Interviewer: The target is phage baseplate assembly protein W from an unclassified Paenibacillus, possibly a single domain: MFTALKLDDTGDITLLTGQLQMVSGTEAIVQRCRIILGTHKGEWFLNPELGIDHSKFFGKHVSKEEMHDEIVSGLMQESHIQTVDSVDFVIDRVNRLVTVSFTATGIDGEAITAEGVGIGG

The starting binder is a nanobody: QVQLVETGGGLVQAGGSLRLSCAASGSISSIRYMGWFRQAPGKEREFVATISSRSRNTYYADSVKGRFTISRDNGKNMVYLQMHSLKPEDTAIYYCAATDTYSPINADAFKYWGQGTQVTVSS

Predicted structure:
Amino acid sequence: MFTALKLDDTGDITLLTGQLQMVSGTEAIVQRCRIILGTHKGEWFLNPELGIDHSKFFGKHVSKEEMHDEIVSGLMQESHIQTVDSVDFVIDRVNRLVTVSFTATGIDGEAITAEGVGIGG
Amino acid sequence: QVQLVETGGGLVQAGGSLRLSCAASGSISSIRYMGWFRQAPGKEREFVATISSRSRNTYYADSVKGRFTISRDNGKNMVYLQMHSLKPEDTAIYYCAATDTYSPINADAFKYWGQGTQVTVSS
Repeated sequence: MFTALKLDDTGDITLLTGQLQMVSGTEAIVQRCRIILGTHKGEWFLNPELGIDHSKFFGKHVSKEEMHDEIVSGLMQESHIQTVDSVDFVIDRVNRLVTVSFTATGIDGEAITAEGVGIGG
Repeated sequence: QVQLVETGGGLVQAGGSLRLSCAASGSISSIRYMGWFRQAPGKEREFVATISSRSRNTYYADSVKGRFTISRDNGKNMVYLQMHSLKPEDTAIYYCAATDTYSPINADAFKYWGQGTQVTVSS
């Protein structure tokens, strides 16, 4: 069983009634995926490979297939994901935001579904 | 229909090097990942290395990181596995494989397979 601190949509620790909140299981996997996709590669000097290249989603010369592959490369950084089964995304170029939906299968066979996963800002 | 043909296998002494090649033909436009899996006698097929057909993203099994390098030639539909510092435990049949799925490392997601090429590393 995997546990981690629960984070809100901005990445801050969530408190309920003044106590730290935790996530476990599939919810924890999804939270880590949100962190990975939301992290620009190179942002962490101690782990410069963590995250994805956000600039690939707003460049003139990047195909949708390269964008899909960049999302997959991020998801595959999560050790509890065995397969990525689908990836869809929508680009809002005005707000420089990408919204990702994905489905995946965990290493224990669990179904993992996430919607509204943000990239950029 | 995708056809994959491996070349470059052989016998090599421990510490040696080999370069495997895989030529892809047929309906290759849908392929997202190509690469290499291997199967030693009496063992299950295991992931070695794959590369995206659309980007430079690569994936390696922990057992080969730093020793093997996967690369591709965009103009020739070729994928290469450069193997260095070979060990007897690298002895296996190496299969080129390709998938049109989003799953770059799970053998069950790979639809297209070559016939395999034998790599034997003697001590």

Where do they meet?

Designer: On an acidic helical stretch of the target, from Glu65 to Met76, and a strand from Gln82 to Val87. Numbering is sequential along each chain; residues named from 65 to 87 are the target's, and all others the binder's. CDR1 and CDR2 gather around Asp69, while CDR3 spans helix and strand. All structures and outcomes here are computed, not measured.

Interviewer: Does changing tyrosine 33 to arginine, in CDR1, reduce affinity?

Designer: Yes, predicted affinity falls sharply. Tyr33 packs against Asp69 and hydrogen-bonds to it, whereas arginine yields no reliable model of the complex. An opposite charge alone apparently cannot replace that ring's fit.

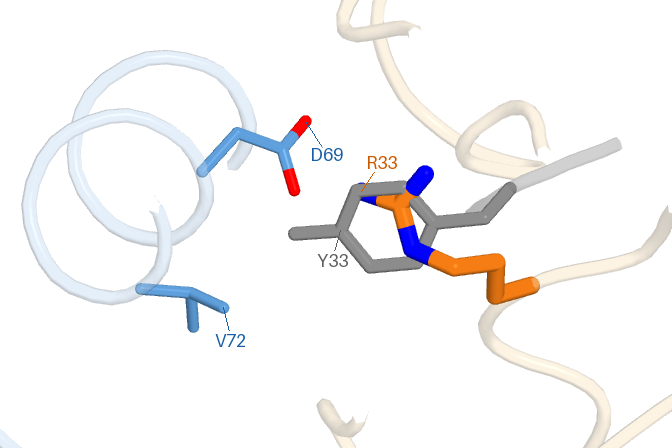
Tyrosine 33 to arginine near Asp69 and Val72, with the old side chain gray, the new orange and target residues blue. In every panel, a dashed line is a polar contact in that particular model; the text goes by what most predictions agree on, which may be fewer bonds.

Interviewer: Where does serine 55 to asparagine, in CDR2, land relative to the start?

Designer: Far below it in the predictions. Ser55 also hydrogen-bonds to Asp69, and the variant has no convincing placement. The larger amide may not fit where the small hydroxyl does.

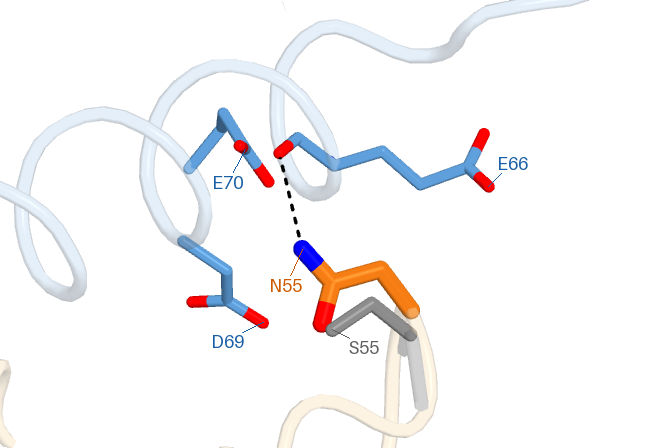
Serine 55 to asparagine, with target Glu66, Asp69 and Glu70.

Interviewer: Tell me whether isoleucine 105 to asparagine, in CDR3, gains or loses affinity.

Designer: It gains predicted affinity and becomes the reference, the design we build on. Isoleucine touches only Met76. Asparagine keeps that contact, adds Thr83 and hydrogen-bonds to the backbone of Gln82 and Val84, probably anchoring the loop to the strand. Asn106 also gains a hydrogen bond to Asp85, though Tyr33 and Tyr102 lose some packing.

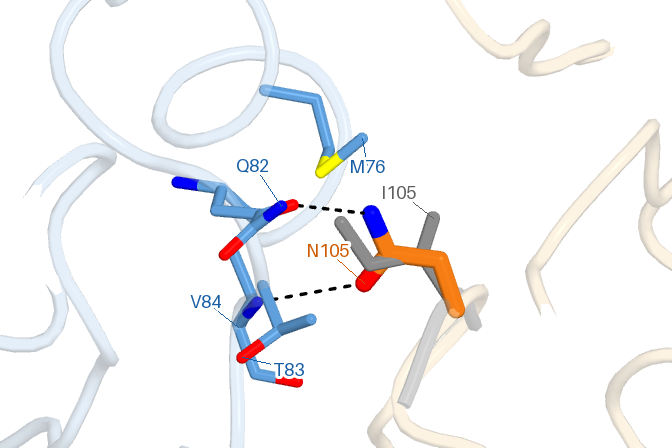
Isoleucine 105 to asparagine, the old binder overlaid on the new pose, with target Met76, Gln82, Thr83 and Val84.

Interviewer: Does serine 103 to histidine, with asparagine 105 back to isoleucine, reduce affinity?

Designer: Yes, the predicted loss is large. Both reference residues hydrogen-bond to the strand's backbone, and the variant cannot be placed reliably. Since the starting design accommodates Ile105, suspicion falls on the bulkier histidine.

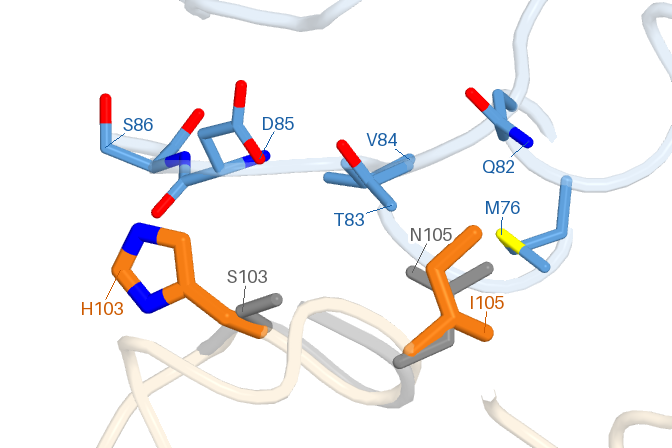
Serine 103 to histidine and asparagine 105 to isoleucine, overlaid on the reference pose, with target Met76 and Gln82 to Ser86.

Interviewer: Where does tyrosine 102 to tryptophan, in CDR3, land relative to the reference?

Designer: Far above it as modelled, so it becomes the reference. Tyrosine rests against His68; tryptophan also hydrogen-bonds to it and reaches Glu65. The broader ring seems to cover the helix better. Meanwhile, Arg54 gains a salt bridge with Glu65, and Pro104 meets Val84.

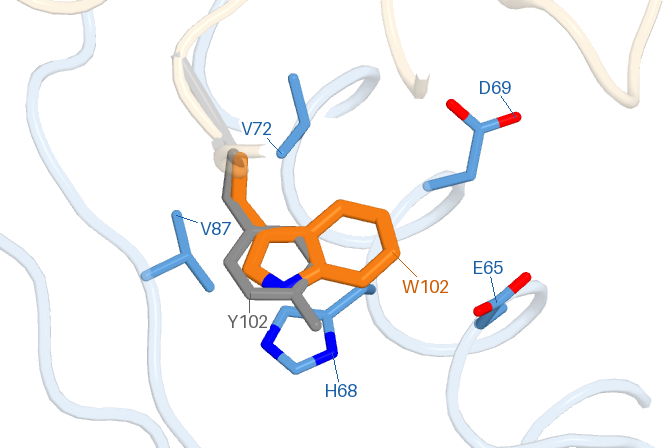
Tyrosine 102 to tryptophan, with target Glu65, His68, Asp69, Val72 and Val87.

Interviewer: Does lysine 111 to aspartate, further along CDR3, gain or lose affinity?

Designer: It loses a great deal of predicted affinity. Neither residue makes a lasting target contact, so direct contacts don't explain it. Arg54 loses its hold on Glu65, although Tyr59 gains contacts. Added negative charge may be unfavorable against this acidic site.

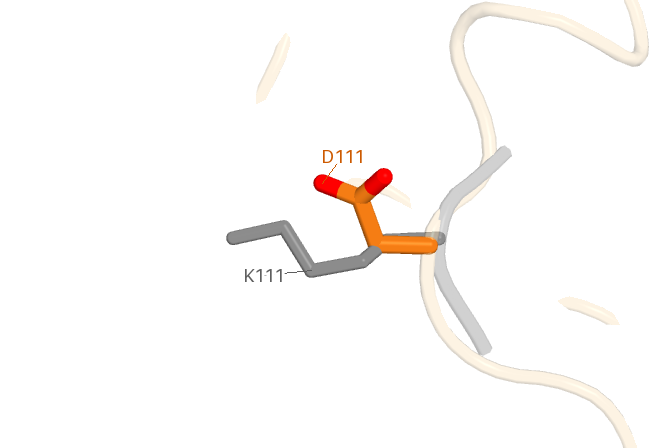
Lysine 111 to aspartate, with no target residue close enough to draw.

Interviewer: Does serine 103 to tyrosine reduce affinity?

Designer: Yes, severely, by prediction. Serine sits against Asp85 and hydrogen-bonds to the Val84 backbone; tyrosine gives no trustworthy complex. There is probably too little room beside the strand for a ring.

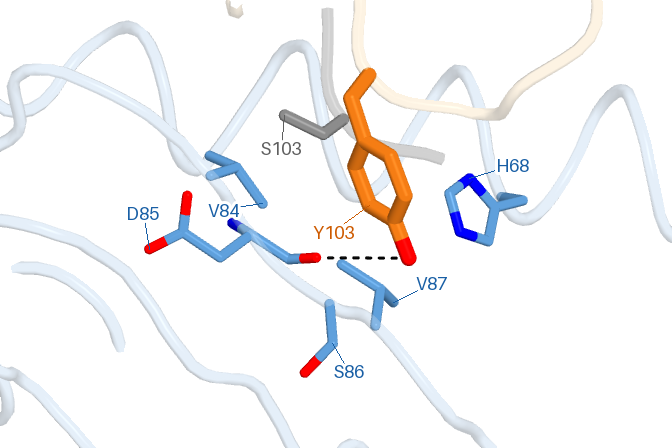
Serine 103 to tyrosine, with target His68 and Val84 to Val87.

Interviewer: Where does arginine 54 to asparagine plus tyrosine 59 to tryptophan, both in CDR2, land?

Designer: About on par in predicted affinity, so the reference stays. Asn54 gives up the Glu65 salt bridge and only grazes Glu66 and Asp69. Trp59 keeps tyrosine's contacts with Ser73 and Met76, adding Val72 and a hydrogen bond to Ser73. Nearby, Ser53 bonds to Glu65 and Arg56 pairs with Glu66, but Ser55 loses its Asp69 bond. Gains and losses may cancel.

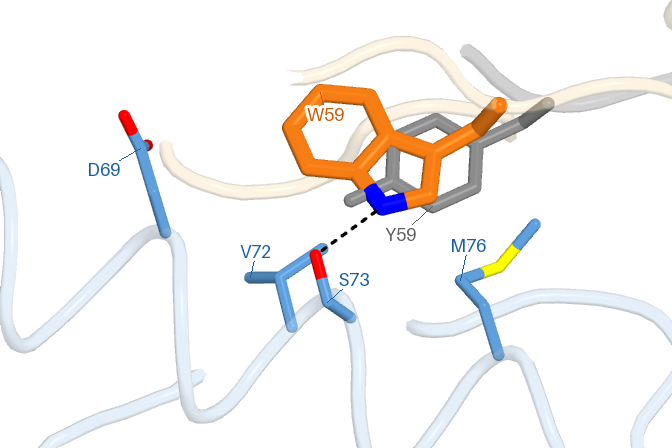
Tyrosine 59 to tryptophan, with target Asp69, Val72, Ser73 and Met76.

Interviewer: Tell me whether proline 104 to arginine, in CDR3, gains or loses affinity.

Designer: It is expected to lose heavily. Proline nestles against Val72, Met76 and Val84, and with arginine no dependable arrangement emerges. A long charged chain likely suits that hydrophobic patch poorly, and the loop may need proline's rigidity.

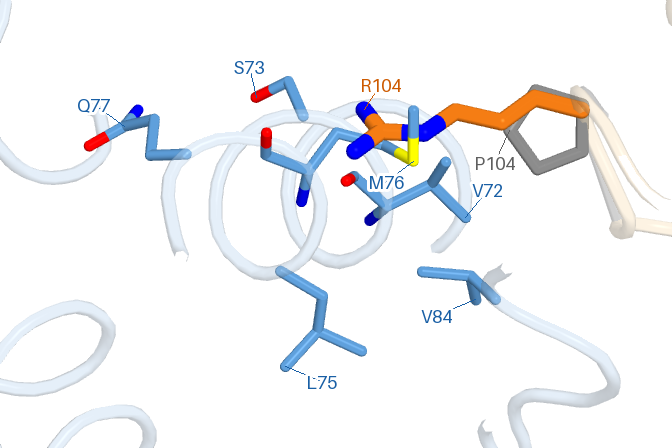
Proline 104 to arginine, overlaid on the reference pose, with target residues including Val72, Met76 and Val84.

Interviewer: Does arginine 54 to glutamine reduce affinity?

Designer: No, predicted affinity stays about the same, and the reference keeps arginine. Glutamine still lies against Glu65 without the salt bridge, suggesting that this charge pair contributes little overall.

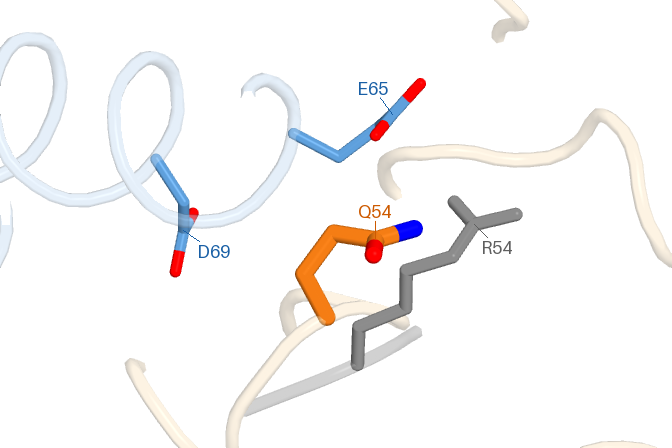
Arginine 54 to glutamine, with target Glu65 and Asp69.

Interviewer: Where does serine 52 to alanine, in CDR2, with asparagine 106 to arginine, in CDR3, land?

Designer: Below the reference, as computed. Alanine loses serine's hydrogen bond to Asp69. Arg106 stays against Thr83 and trades a hydrogen bond to Asp85 for a salt bridge. Other residues gain Asp69 contacts, yet the lost hydroxyl may matter more; the two changes cannot be separated here.

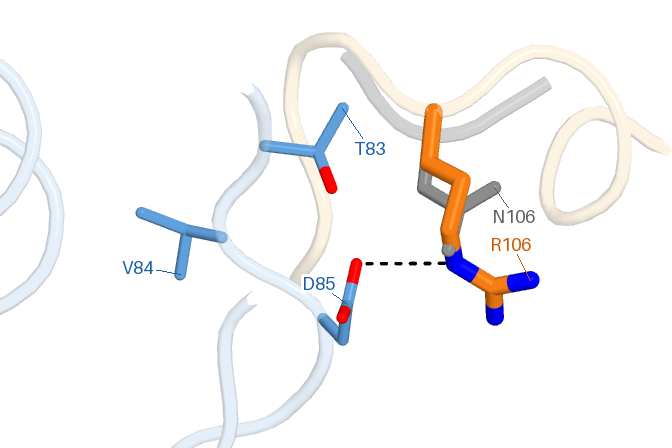
Asparagine 106 to arginine, with target Thr83, Val84 and Asp85.

Interviewer: Does tyrosine 33 to tryptophan gain or lose affinity?

Designer: It suffers a large predicted loss. Tyrosine hydrogen-bonds to Asp69, while tryptophan leaves the binder's placement uncertain. Taken with the arginine variant, this suggests the position needs tyrosine's particular shape and hydroxyl.

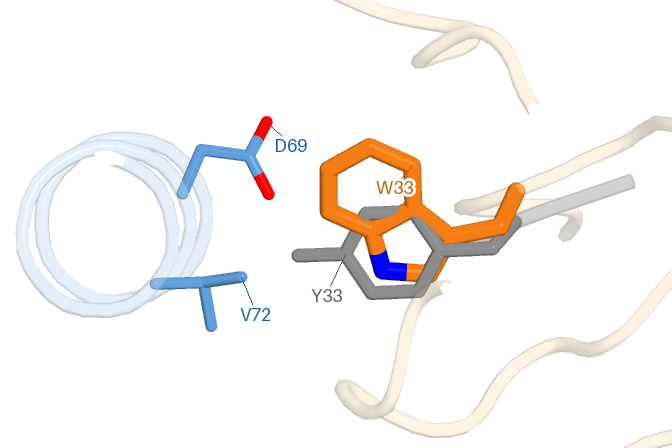
Tyrosine 33 to tryptophan, with target Asp69 and Val72.

Interviewer: Does arginine 54 to tyrosine, with alanine 109 to lysine in CDR3, reduce affinity?

Designer: No, it raises predicted affinity, and both changes enter the reference. Tyr54 lies against Glu65 without arginine's salt bridge. Lys109 reaches Asp85, where alanine has no stable contact, and its charge plausibly suits the acidic surface. Tyr33, Asn57 and Tyr59 also gain contacts with Asp69. Neither change can take the credit alone.

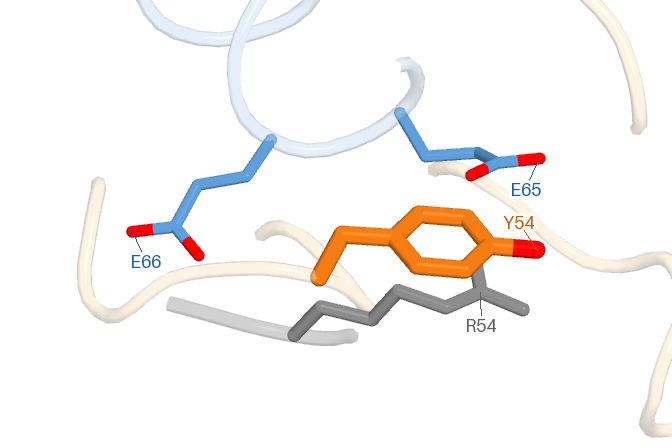
Arginine 54 to tyrosine, with target Glu65 and Glu66.

Interviewer: Where does asparagine 106 to phenylalanine land?

Designer: Far below the reference in modelled affinity. Phenylalanine touches Asp85 but loses asparagine's hydrogen bond to it and the contact with Thr83. Lys109 loses Asp85 too. A nonpolar ring is probably a poor partner for that carboxylate.

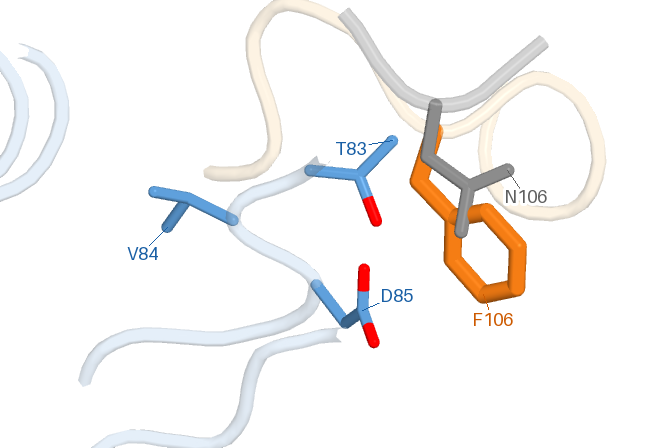
Asparagine 106 to phenylalanine, with target Thr83, Val84 and Asp85.

Interviewer: Tell me whether tyrosine 59 to tryptophan with serine 103 to arginine gains or loses affinity.

Designer: Predicted affinity drops steeply, with no credible complex. In the reference, Tyr59 hydrogen-bonds to Asp69 and the helix backbone, and Ser103 to the strand backbone. Arg103 is the likelier cause, since Trp59 is tolerated in an earlier pairing, but this variant isolates neither.

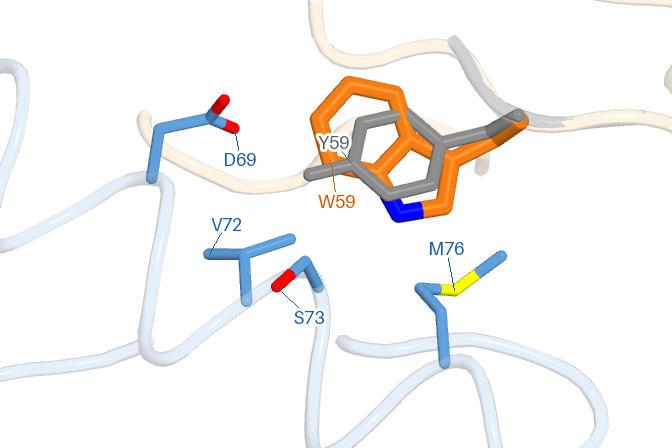
Tyrosine 59 to tryptophan, overlaid on the reference pose, with target Asp69, Val72, Ser73 and Met76.

Interviewer: Does tyrosine 54 to lysine with serine 103 to tyrosine reduce affinity?

Designer: Yes, greatly, according to the prediction. The reference residues contact Glu65 and the strand, respectively; the variant has no well-defined position. Tyr103 alone has the same effect earlier, so it could account for this, leaving lysine's contribution unknown.

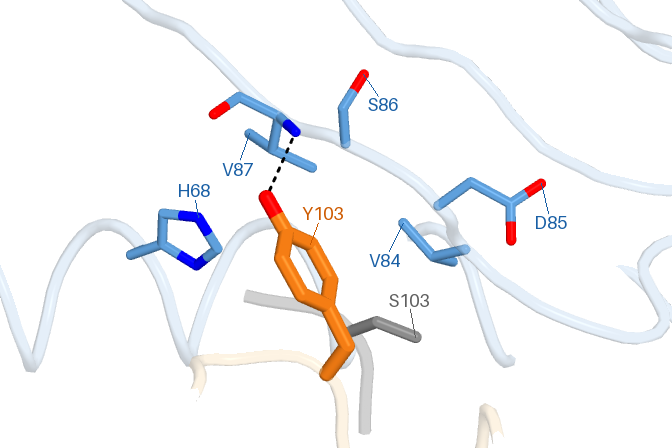
Serine 103 to tyrosine, with target His68 and Val84 to Val87.

Interviewer: Which design comes out best overall?

Designer: The one combining isoleucine 105 to asparagine, tyrosine 102 to tryptophan, arginine 54 to tyrosine and alanine 109 to lysine. It is predicted to bind far better than the start, with a confidently modelled interface: QVQLVETGGGLVQAGGSLRLSCAASGSISSIRYMGWFRQAPGKEREFVATISSYSRNTYYADSVKGRFTISRDNGKNMVYLQMHSLKPEDTAIYYCAATDTWSPNNADKFKYWGQGTQVTVSS

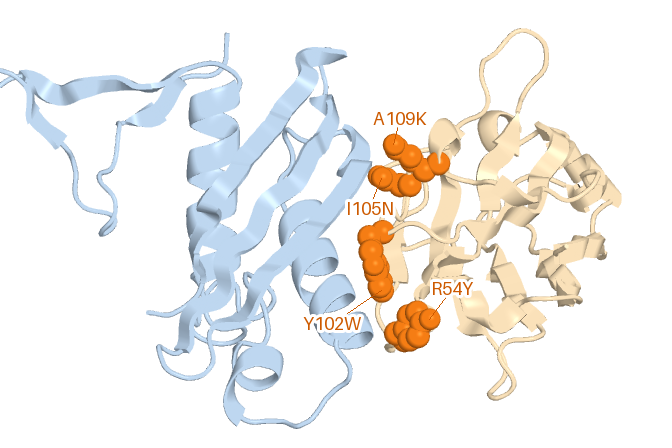
The whole final complex, target pale blue and binder pale orange, with side chains that differ from the start as orange spheres.

Interviewer: What does this target want from a binder?

Designer: On the helix, the predictions favor hydrogen-bond donors surrounding Asp69: Tyr33, Ser52, Ser55, Asn57 and Tyr59. They also favor the broad ring of Trp102 against Glu65 and His68, and compact Pro104 on the hydrophobic patch. Along the strand, they prefer small polar side chains, with Ser103 and Asn105 bonding to the backbone and Asn106 to Asp85. Position 54 appears tolerant, and lysine at 109 may help.

They disfavor enlarging Ser55 or Ser103, replacing Tyr33, and placing phenylalanine at 106 or aspartate at 111. Although the site is acidic, arginine at 33 or 104 is predicted to cost heavily, so local fit appears to come before charge.